The target is a murein DD-endopeptidase from Cocleimonas, and the sequence used here may be one domain of it.

Target sequence: MKRLKAVSMGLFVVSLFCIQGTSFANSPKKKVDVDLNHAYNVLVKGNSKPATNKHSNRKATVKKTTPHKYKALQIAKKQINKRYKWGGANPNKGFDCSGLIQYAYKMIKVNVPRSAAAQYKHAKRVALKHLEVGDLVFFHTRRTRAKVNHVGIYLGGNKFIHAPRRGKNVSVASFNSYWRKKFVGAGRV

Starting binder, a minibinder of 66 residues: MEEIKRIVRSLAALMLEYGYEDGALDLIDEFQEKLSRGELDEAEVMAKVQEYAAHFLQNVKDEEEQ

The two are predicted to dock like this:
Amino acid sequence: MKRLKAVSMGLFVVSLFCIQGTSFANSPKKKVDVDLNHAYNVLVKGNSKPATNKHSNRKATVKKTTPHKYKALQIAKKQINKRYKWGGANPNKGFDCSGLIQYAYKMIKVNVPRSAAAQYKHAKRVALKHLEVGDLVFFHTRRTRAKVNHVGIYLGGNKFIHAPRRGKNVSVASFNSYWRKKFVGAGRV
Amino acid sequence: MEEIKRIVRSLAALMLEYGYEDGALDLIDEFQEKLSRGELDEAEVMAKVQEYAAHFLQNVKDEEEQ
């Protein structure tokens, strides 16, 4: 089906915002095929090393010299308790999930895309066994065809920071069974 | 006034259909708050509607390009 043939109709939506939308036949729902057991093991039991690669790679280097993700994480932590606001990307208006990420990186002069889906595509893939503090963690929380529609920043210790949803504030969440079931993958800016 | 109400409802309904409940509800809340205070400036409401619509359409585009 013409997926967002409504994109052409979207030009009409921008001009009129009329919902003449019919039920477009959806593309087959993409099944996110993540290994839940592997994700669980990395997030709960393998988390003893997610903060760094020190354990396996300390022989050659003492530490990384490019701490972008750590700096962005510190800025995101300062936003704890700012309200959720759909479309928001600053502390005065509030944040949605990807707006928090974009703001945190903007404050260190790094541009990332506005939406969670685009951030997933933009970020370099990180295998779960290499997950580190400050990496982006991506989820599928809404029933859409998109692989990714939610994002947070990994804190280590089976936790991440995010702007969760309307009526909530930027906060720390545990990587519990709910989030593990929705986990799609990790990324590094 | 009635046209603006229809536009806000139509955009919110479309956003709900695509799974953007938080956005749809935030849009309705902003509109209803201004209406309840008698502070409804048609140009300001339309600018806000356009802001929501643009962000909605960009999200849908980005999600389809996955």
């Amino acid at each position: 089906m013409k997926r967002l043939k409504a994109v052409s109709m979207g030009l009409f939506v921008v001009s009129l915002f009329c919902i003449q939308g019919t039920s477009f036949a959806n593309s087959p729902k993409k099944k996110v095929d993540v290994d839940l057991n592997h994700a669980y093991n990395v997030l709960v039991k393998g988390n003893s090393k997610p903060a760094t690669n020190k354990h396996s790679n300390r022989k050659a280097t003492v530490k990384k010299t490019t701490p972008h993700k750590y700096k962005a994480l510190q800025i995101a932590k300062k936003q704890i308790n700012k309200r959720y606001k759909w479309g928001g990307a600053n502390p005065n208006k509030g944040f949605d999930c990807s707006g928090l990420i974009q703001y945190a990186y903007k404050m260190i002069k790094v541009n990332v895309p506005r939406s969670a889906a685009a951030q997933y595509k933009h970020a370099k893939r990180v295998a779960l066994k290499h997950l580190e503090v400050g990496d982006l963690v991506f989820f599928h929380t809404r029933r859409t065809r998109a692989k990714v529609n939610h994002v947070g920043i990994y804190l280590g210790g089976n936790k991440f920071i995010h702007a969760p949803r309307r009526g909530k504030n930027v906060s720390v969440a545990s990587f519990n069974s709910y989030w593990r079931k929705k986990f799609v993958g990790a990324g590094r800016v | 006034m009635e046209e603006i109400k229809r536009i806000v409802r139509s955009l919110a309904a479309l956003m709900l259909e695509y799974g953007y409940e938080d956005g749809a509800l935030d849009l309705i809340d902003e509109f209803q708050e201004k209406l309840s205070r008698g502070e409804l400036d048609e140009a300001e409401v339309m600018a806000k509607v356009q802001e929501y619509a643009a962000h909605f359409l960009q999200n849908v585009k980005d999600e389809e390009e996955q």

Every structure and every verdict on binding below is the output of computational prediction; none of it has been measured.

The first candidate carries two mutations in the starting design, which serves as the initial running best. G23->W changes a glycine in the binder's helix 2 that only grazes W86 of the target. Y52->L changes a tyrosine in helix 3 that hydrogen-bonds to the target's K85 and lies against W86. If G23->W and Y52->L are made together, binding to the target is likely to be far poorer, and the running best is unchanged. Neither new side chain is placed with confidence, so there are no new contacts to interpret. Leucine has neither the aromatic ring nor the hydroxyl of tyrosine, which may account for part of the loss, but the bulky tryptophan arrives at the same time and the two effects cannot be separated.

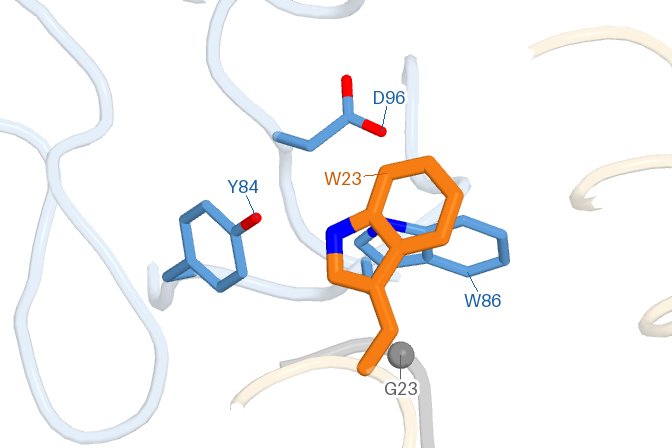
Close-up of G23->W, with the variant laid onto the earlier design's pose and the target's Y84, W86 and D96 drawn; the old side chain is gray, the new one orange and the target's residues blue. Only one of the repeated predictions is pictured each time, with dashes for its possible hydrogen bonds; the description keeps to bonds found in a majority of the models.

The next candidate places two mutations side by side in helix 1 of the starting design. S10->M replaces a serine with no lasting contact on the target, and L11->Y replaces a leucine that makes only slight contact with the target's F17. Together, S10->M and L11->Y are predicted to render the binder less sticky toward the target, and the running best stands. In the new model M10 rests on A39 of the target and Y11 on L43, while the binder shifts and its I7 and V49 both lose their contact with F17. The larger side chains do find nonpolar partners, so the contacts alone do not settle why the prediction falls.

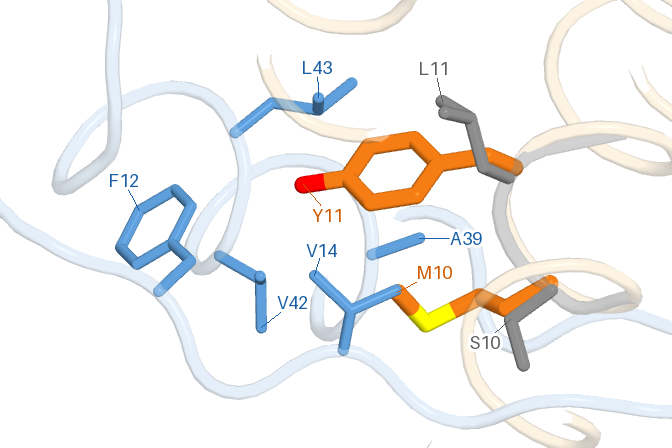
Close-up of S10->M and L11->Y, with the old binder laid onto the new pose and the target's F12, V14, A39, V42 and L43 drawn.

A further candidate, again built on the starting design, combines Y20->L with L25->V. Y20 sits in the loop between helices 1 and 2 and packs against W86 and R142 of the target; L25, in helix 2, packs against the target's R166. Benchmarked against the running best, the Y20->L, L25->V variant is predicted to rank far lower for binding, and it is not carried forward. The model gives no reliable placement for either new residue. Both mutations reduce side-chain size, and the first also removes an aromatic ring from beside a tryptophan, so a loss of packing is a plausible cause, though the share owed to each mutation is unknown.

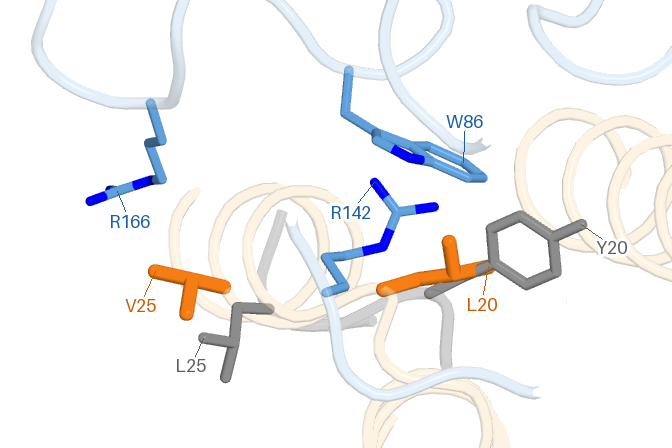
Close-up of Y20->L and L25->V, with the target's W86, R142 and R166 drawn.

E3->R is then tested alone. E3 lies near the start of helix 1 and has no stable contact with the target. Predicted binding after E3->R is about the same, so the running best is kept. R3 likewise finds no stable partner. The pose moves a little: the backbone of the binder's G19 gains a hydrogen bond to the target's R142, and V49 loses its packing on F17. Reversing a charge probably matters little here because the side chain does not engage the target in either form.

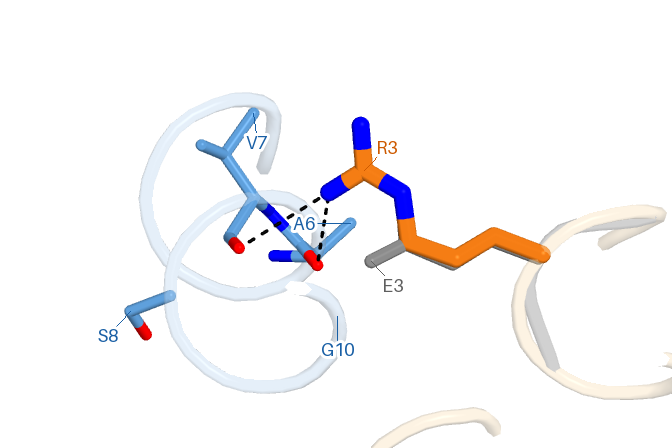
Close-up of E3->R, with the old binder laid onto the new pose and the target's A6, V7, S8 and G10 drawn.

The following candidate pairs L11->K in helix 1 with M46->S in helix 3. Both original residues are nonpolar, and both touch the target's F17 only lightly. Predicted affinity after L11->K and M46->S stands below that of the running best, which remains the starting design. K11 and S46 make no lasting contact, and I7 and V49 of the binder also come away from F17 as the pose shifts. A charged and a polar side chain are poorly suited to an aromatic neighbor, which may contribute to the drop, although the pair does not show which mutation matters more.

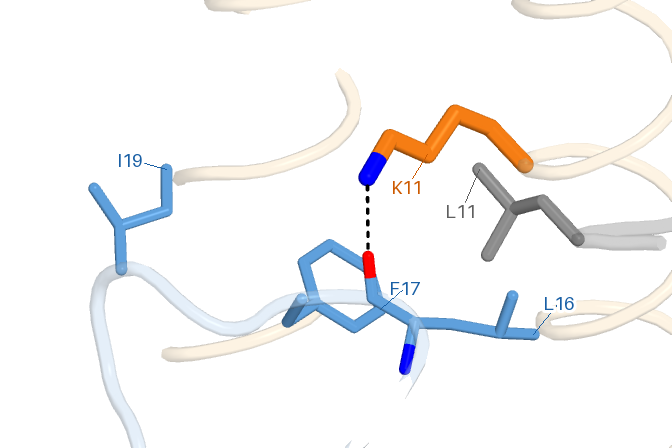
Close-up of L11->K, with the target's L16, F17 and I19 drawn.

Another candidate joins R9->L in helix 1 to E64->R near the end of helix 3. R9 has no stable contact with the target, whereas E64 packs against the target's L4. If R9->L and E64->R are made, binding to the target is likely to be better, and this double mutant becomes the running best. Neither L9 nor R64 holds a steady contact in the new model. The G19 backbone gains a hydrogen bond to R142, while I7 and V49 lose their packing on F17. The listed contacts do not explain the improvement, and nothing here shows whether one mutation or both produce it.

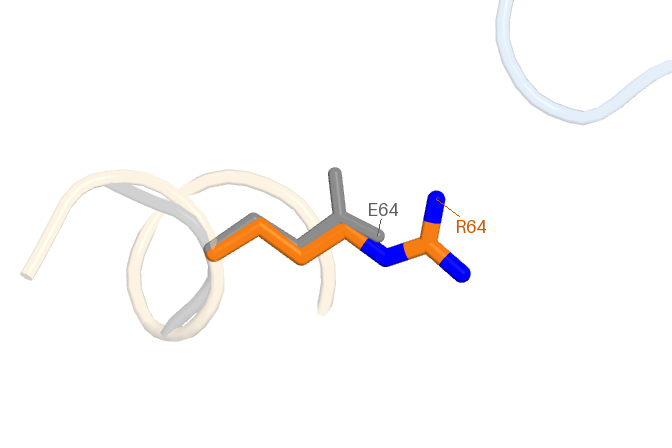
Close-up of E64->R, with the old binder laid onto the new pose and no target residue close enough to be drawn.

On this new background, K61->R in helix 3 is combined with Q66->M at the C-terminal end. K61 has no stable contact. Q66 packs on the target's A117, K147 and V148, and its side chain hydrogen-bonds to the backbone of K147 and V148. K61->R and Q66->M together are predicted to render the binder about as sticky toward the target as before, so the running best does not change. R61 remains without a steady partner. M66 gives up the hydrogen bonds but packs on Y120 as well as A117, K147 and V148. Elsewhere D22 gains a salt bridge with R143, while three contacts to R142 disappear: the G19 backbone hydrogen bond, the packing of Y20 and the salt bridge of E63. The wider nonpolar contact of methionine may roughly offset the lost hydrogen bonds.

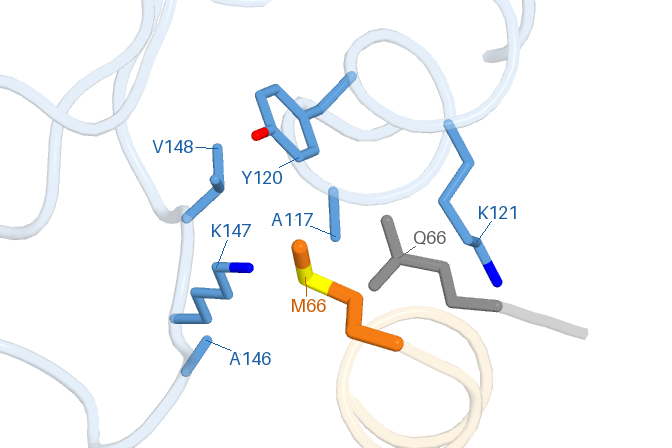
Close-up of Q66->M, with the target's A117, Y120, K121, A146, K147 and V148 drawn.

The next mutation, E30->D, stands alone in helix 2. E30 forms a salt bridge with K85 of the target. Benchmarked against the running best, the E30->D variant is predicted to rank higher for binding, and it is carried forward as the new running best. D30 keeps the salt bridge with K85, and the pose shifts slightly. Because the charge is unchanged, the gain presumably relates to the shorter side chain, though the contacts do not show how.

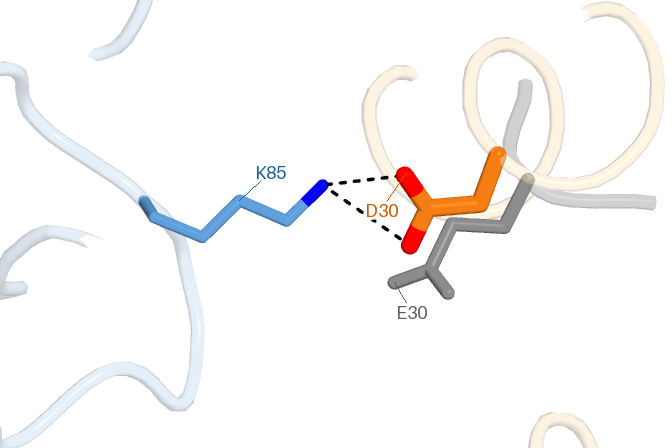
Close-up of E30->D, with the target's K85 drawn.

Two acidic residues of helix 3 are replaced in the candidate that follows. E51->K removes a glutamate that forms a salt bridge with the target's K93, and E63->W removes one that forms a salt bridge with R142 and packs on A146. Predicted binding after E51->K and E63->W is far weaker, and the variant is set aside. K51 has no steady contact, while W63 packs on R145 and A146. Some contacts appear elsewhere, with L14 on F17, Y20 on T144, and a hydrogen bond from the E65 backbone to K121. A likely reason for the loss is charge: two attractions to basic target residues are gone, and the new lysine would face K93 with a like charge.

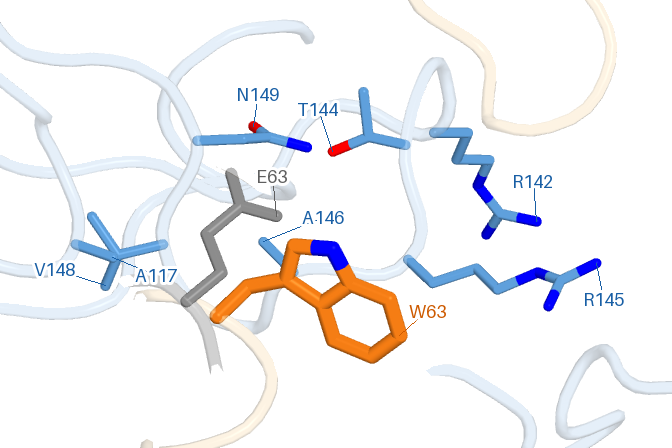
Close-up of E63->W, with the target's A117, R142, T144, R145, A146, V148 and N149 drawn.

Position 52 in helix 3 is then revisited with a single mutation, Y52->V. In the running best, Y52 hydrogen-bonds to K85 and packs on W86. Predicted affinity after Y52->V stands below that of the running best, which is retained. V52 only skims W86, and the hydrogen bond to K85 is lost. Since no other mutation is present, the drop can be assigned to this position; the absence of tyrosine's ring and hydroxyl is the simplest explanation.

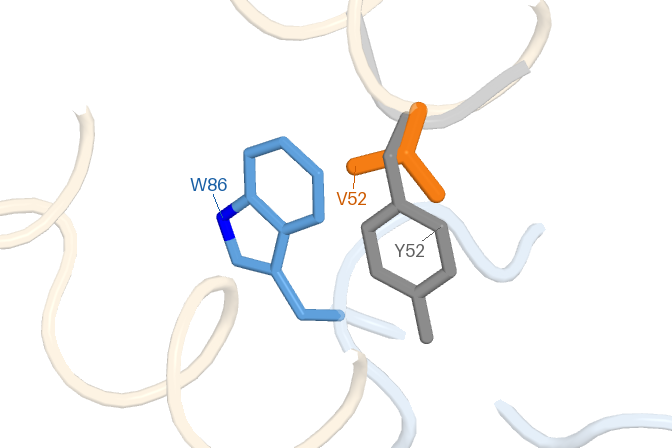
Close-up of Y52->V, with the old binder laid onto the new pose and the target's W86 drawn.

K61->R is also examined by itself. K61, in helix 3, makes no lasting contact with the target. If K61->R is made, binding to the target is likely to be comparable, and the running best is unchanged. R61 brushes Q20 of the target, while Q66 loses its packing on V148. The substitution preserves the positive charge at a position that contributes little contact, which is consistent with the small effect.

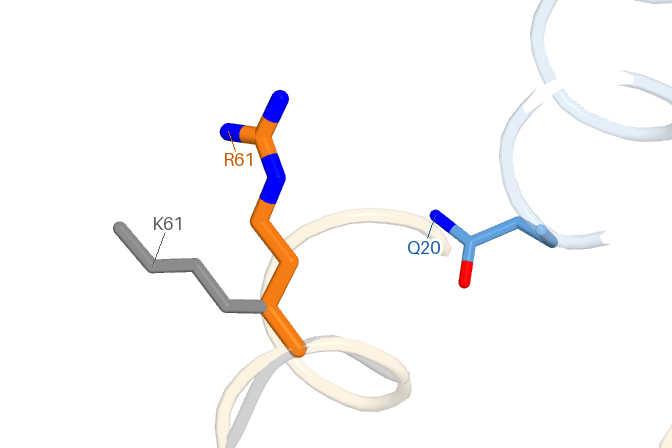
Close-up of K61->R, with the old binder laid onto the new pose and the target's Q20 drawn.

The next candidate combines D26->E in helix 2 with F56->V in helix 3. D26 packs on K85 and W86, forms a salt bridge with R166, and hydrogen-bonds through its side chain to the backbone of W86. F56 has only marginal contact with W86. D26->E and F56->V together are predicted to render the binder far less sticky toward the target, and the running best is kept. E26 retains the hydrogen bond to the W86 backbone, but its salt bridge is now with K85 instead of R166; V56 packs on W86. New contacts form from L14 to F17 and from M46 to M9, and D22 hydrogen-bonds to Y84. Against these, the salt bridges of D30 with K85, E51 with K93 and E63 with R142 are all lost. The longer acid at position 26 may disturb the pairing of charges across the interface, but F56->V could also be responsible.

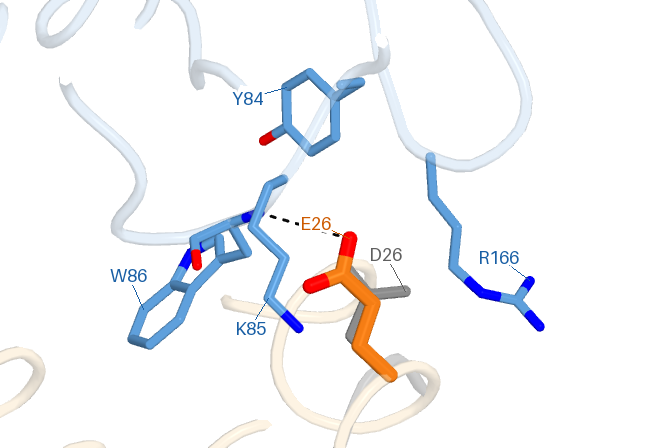
Close-up of D26->E, with the old binder laid onto the new pose and the target's Y84, K85, W86 and R166 drawn.

R6->V in helix 1 and D29->E in helix 2 are tested together. R6 has no stable contact with the target; D29 forms a salt bridge with R166. Benchmarked against the running best, the R6->V, D29->E variant is predicted to rank about equally for binding, and it is not adopted. V6 is again without a partner, and E29 preserves the salt bridge with R166 despite a shift in pose. Keeping the negative charge at position 29 probably explains why so little changes.

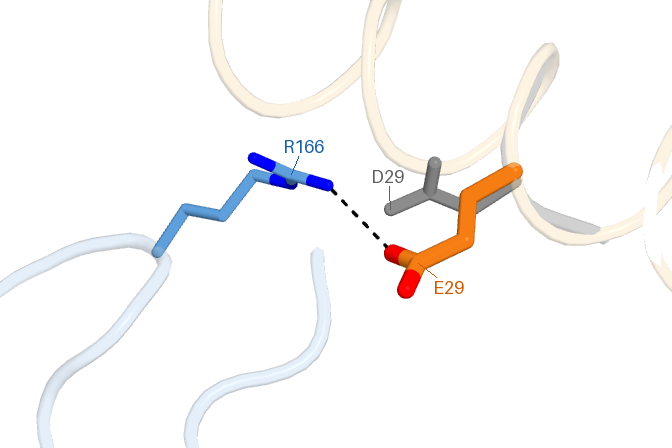
Close-up of D29->E, with the old binder laid onto the new pose and the target's R166 drawn.

Two neighboring acids in helix 2 are altered in another candidate. E21->D changes a residue with no lasting contact. D22->V changes one that packs on Y84 and R166 and whose side chain hydrogen-bonds to the backbone of R166. Predicted binding after E21->D and D22->V is far weaker, and the running best remains in place. Neither new residue has a trustworthy position in the model. Valine can supply neither the hydrogen bond nor the negative charge of D22, which is the more obvious deficit, although the pair leaves some doubt about the part played by E21->D.

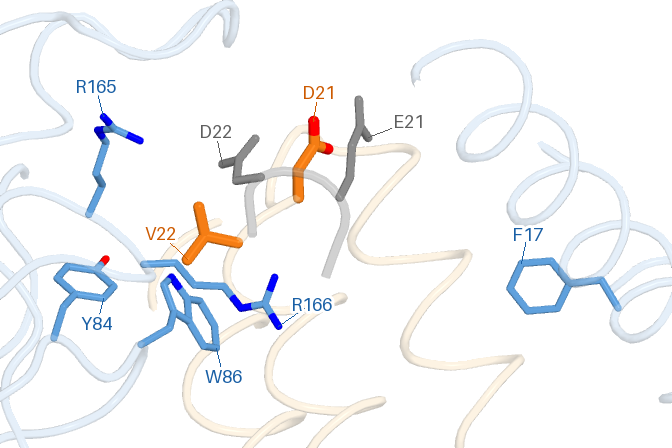
Close-up of D22->V and E21->D, with the target's F17, Y84, W86, R165 and R166 drawn.

The candidate after this brings back E3->R, now joined to Q66->L. E3 has no steady contact, while Q66 packs on A117, K147 and V148 and hydrogen-bonds through its side chain to the backbone of the latter two. Predicted affinity after E3->R and Q66->L stands above that of the running best, and the double mutant takes its place. R3 is still without a partner. L66 loses the hydrogen bonds but packs on A117, Y120, K121, K147 and V148. The broader nonpolar contact may favor leucine. E3->R alone made little difference on the starting design, which points toward Q66->L without proving it, since Q66->L is never tested alone.

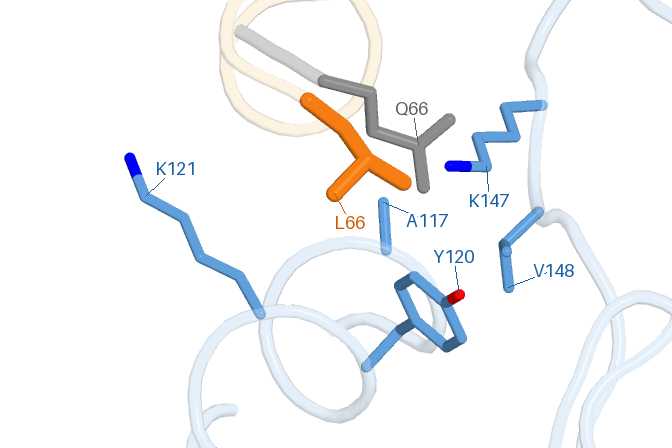
Close-up of Q66->L, with the old binder laid onto the new pose and the target's A117, Y120, K121, K147 and V148 drawn.

A further candidate on this background combines L11->S in helix 1 with Y52->H in helix 3. L11 now has no steady contact, and Y52 packs on W86. If L11->S and Y52->H are made, binding to the target is likely to be far poorer, and the running best is not displaced. S11 touches nothing consistently, while H52 still packs on W86. D22 gains packing on W86 and a hydrogen bond to Y84, but M15 loses its own contact with W86. Histidine keeps an aromatic ring, though a smaller and more polar one, and this may suit W86 less well; the contribution of L11->S remains unresolved.

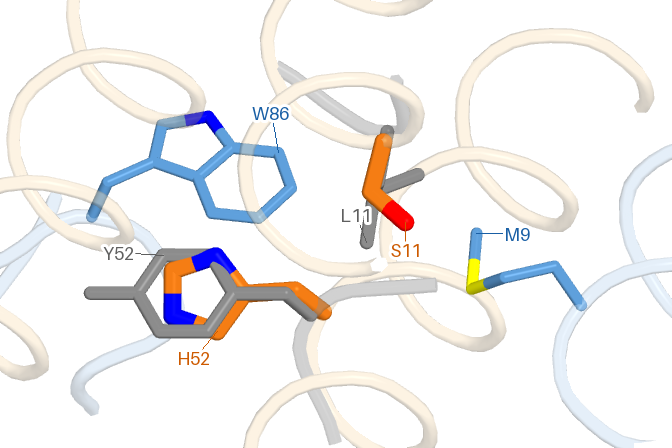
Close-up of Y52->H and L11->S, with the old binder laid onto the new pose and the target's M9 and W86 drawn.

The overall best is therefore the design that carries E3->R, R9->L, E30->D, E64->R and Q66->L. It is predicted to bind far better than the starting design, and its modelled interface is confident.

Final binder: MERIKRIVLSLAALMLEYGYEDGALDLIDDFQEKLSRGELDEAEVMAKVQEYAAHFLQNVKDEREL

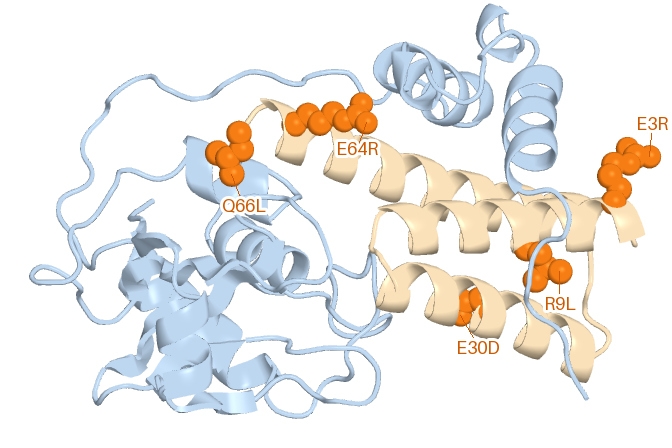
The whole final complex, with the target in pale blue, the binder in pale orange and the side chains that differ from the start shown as orange spheres.

Taken together, the predictions favor a binder that surrounds W86 of the target and meets the basic residues near it with acids. In the final model, M15, Y20, D26, Y52 and H55 all pack on W86. Position 52 has the clearest requirement: valine alone lowers the prediction, and leucine and histidine also fare badly, each alongside another mutation. Tyrosine is the side chain to keep there. An aromatic residue also appears to suit position 20, though its only replacement was tested together with L25->V.

The acids of helices 2 and 3 answer K85, K93 and R166. Position 30 favors aspartate over glutamate, a result obtained in isolation. Position 29 seems to accept either acid. Aspartate looks preferable at positions 22 and 26, and glutamate at 51, but each of these rests on a paired test. Replacing such acids with nonpolar or basic side chains is best avoided, and even lengthening one, as at position 26, carries risk.

At position 66, a nonpolar side chain fits the surface formed by A117, Y120, K121, K147 and V148. Leucine appears in an improved pair, while methionine appears in one that merely holds level. Positions 3 and 61 tolerate the changes tried and offer little leverage. Position 11 deserves caution, since tyrosine, lysine and serine all appear in weakened pairs despite the slight contact leucine makes. The benefit of R9->L with E64->R is worth keeping as a pair, but its cause remains open.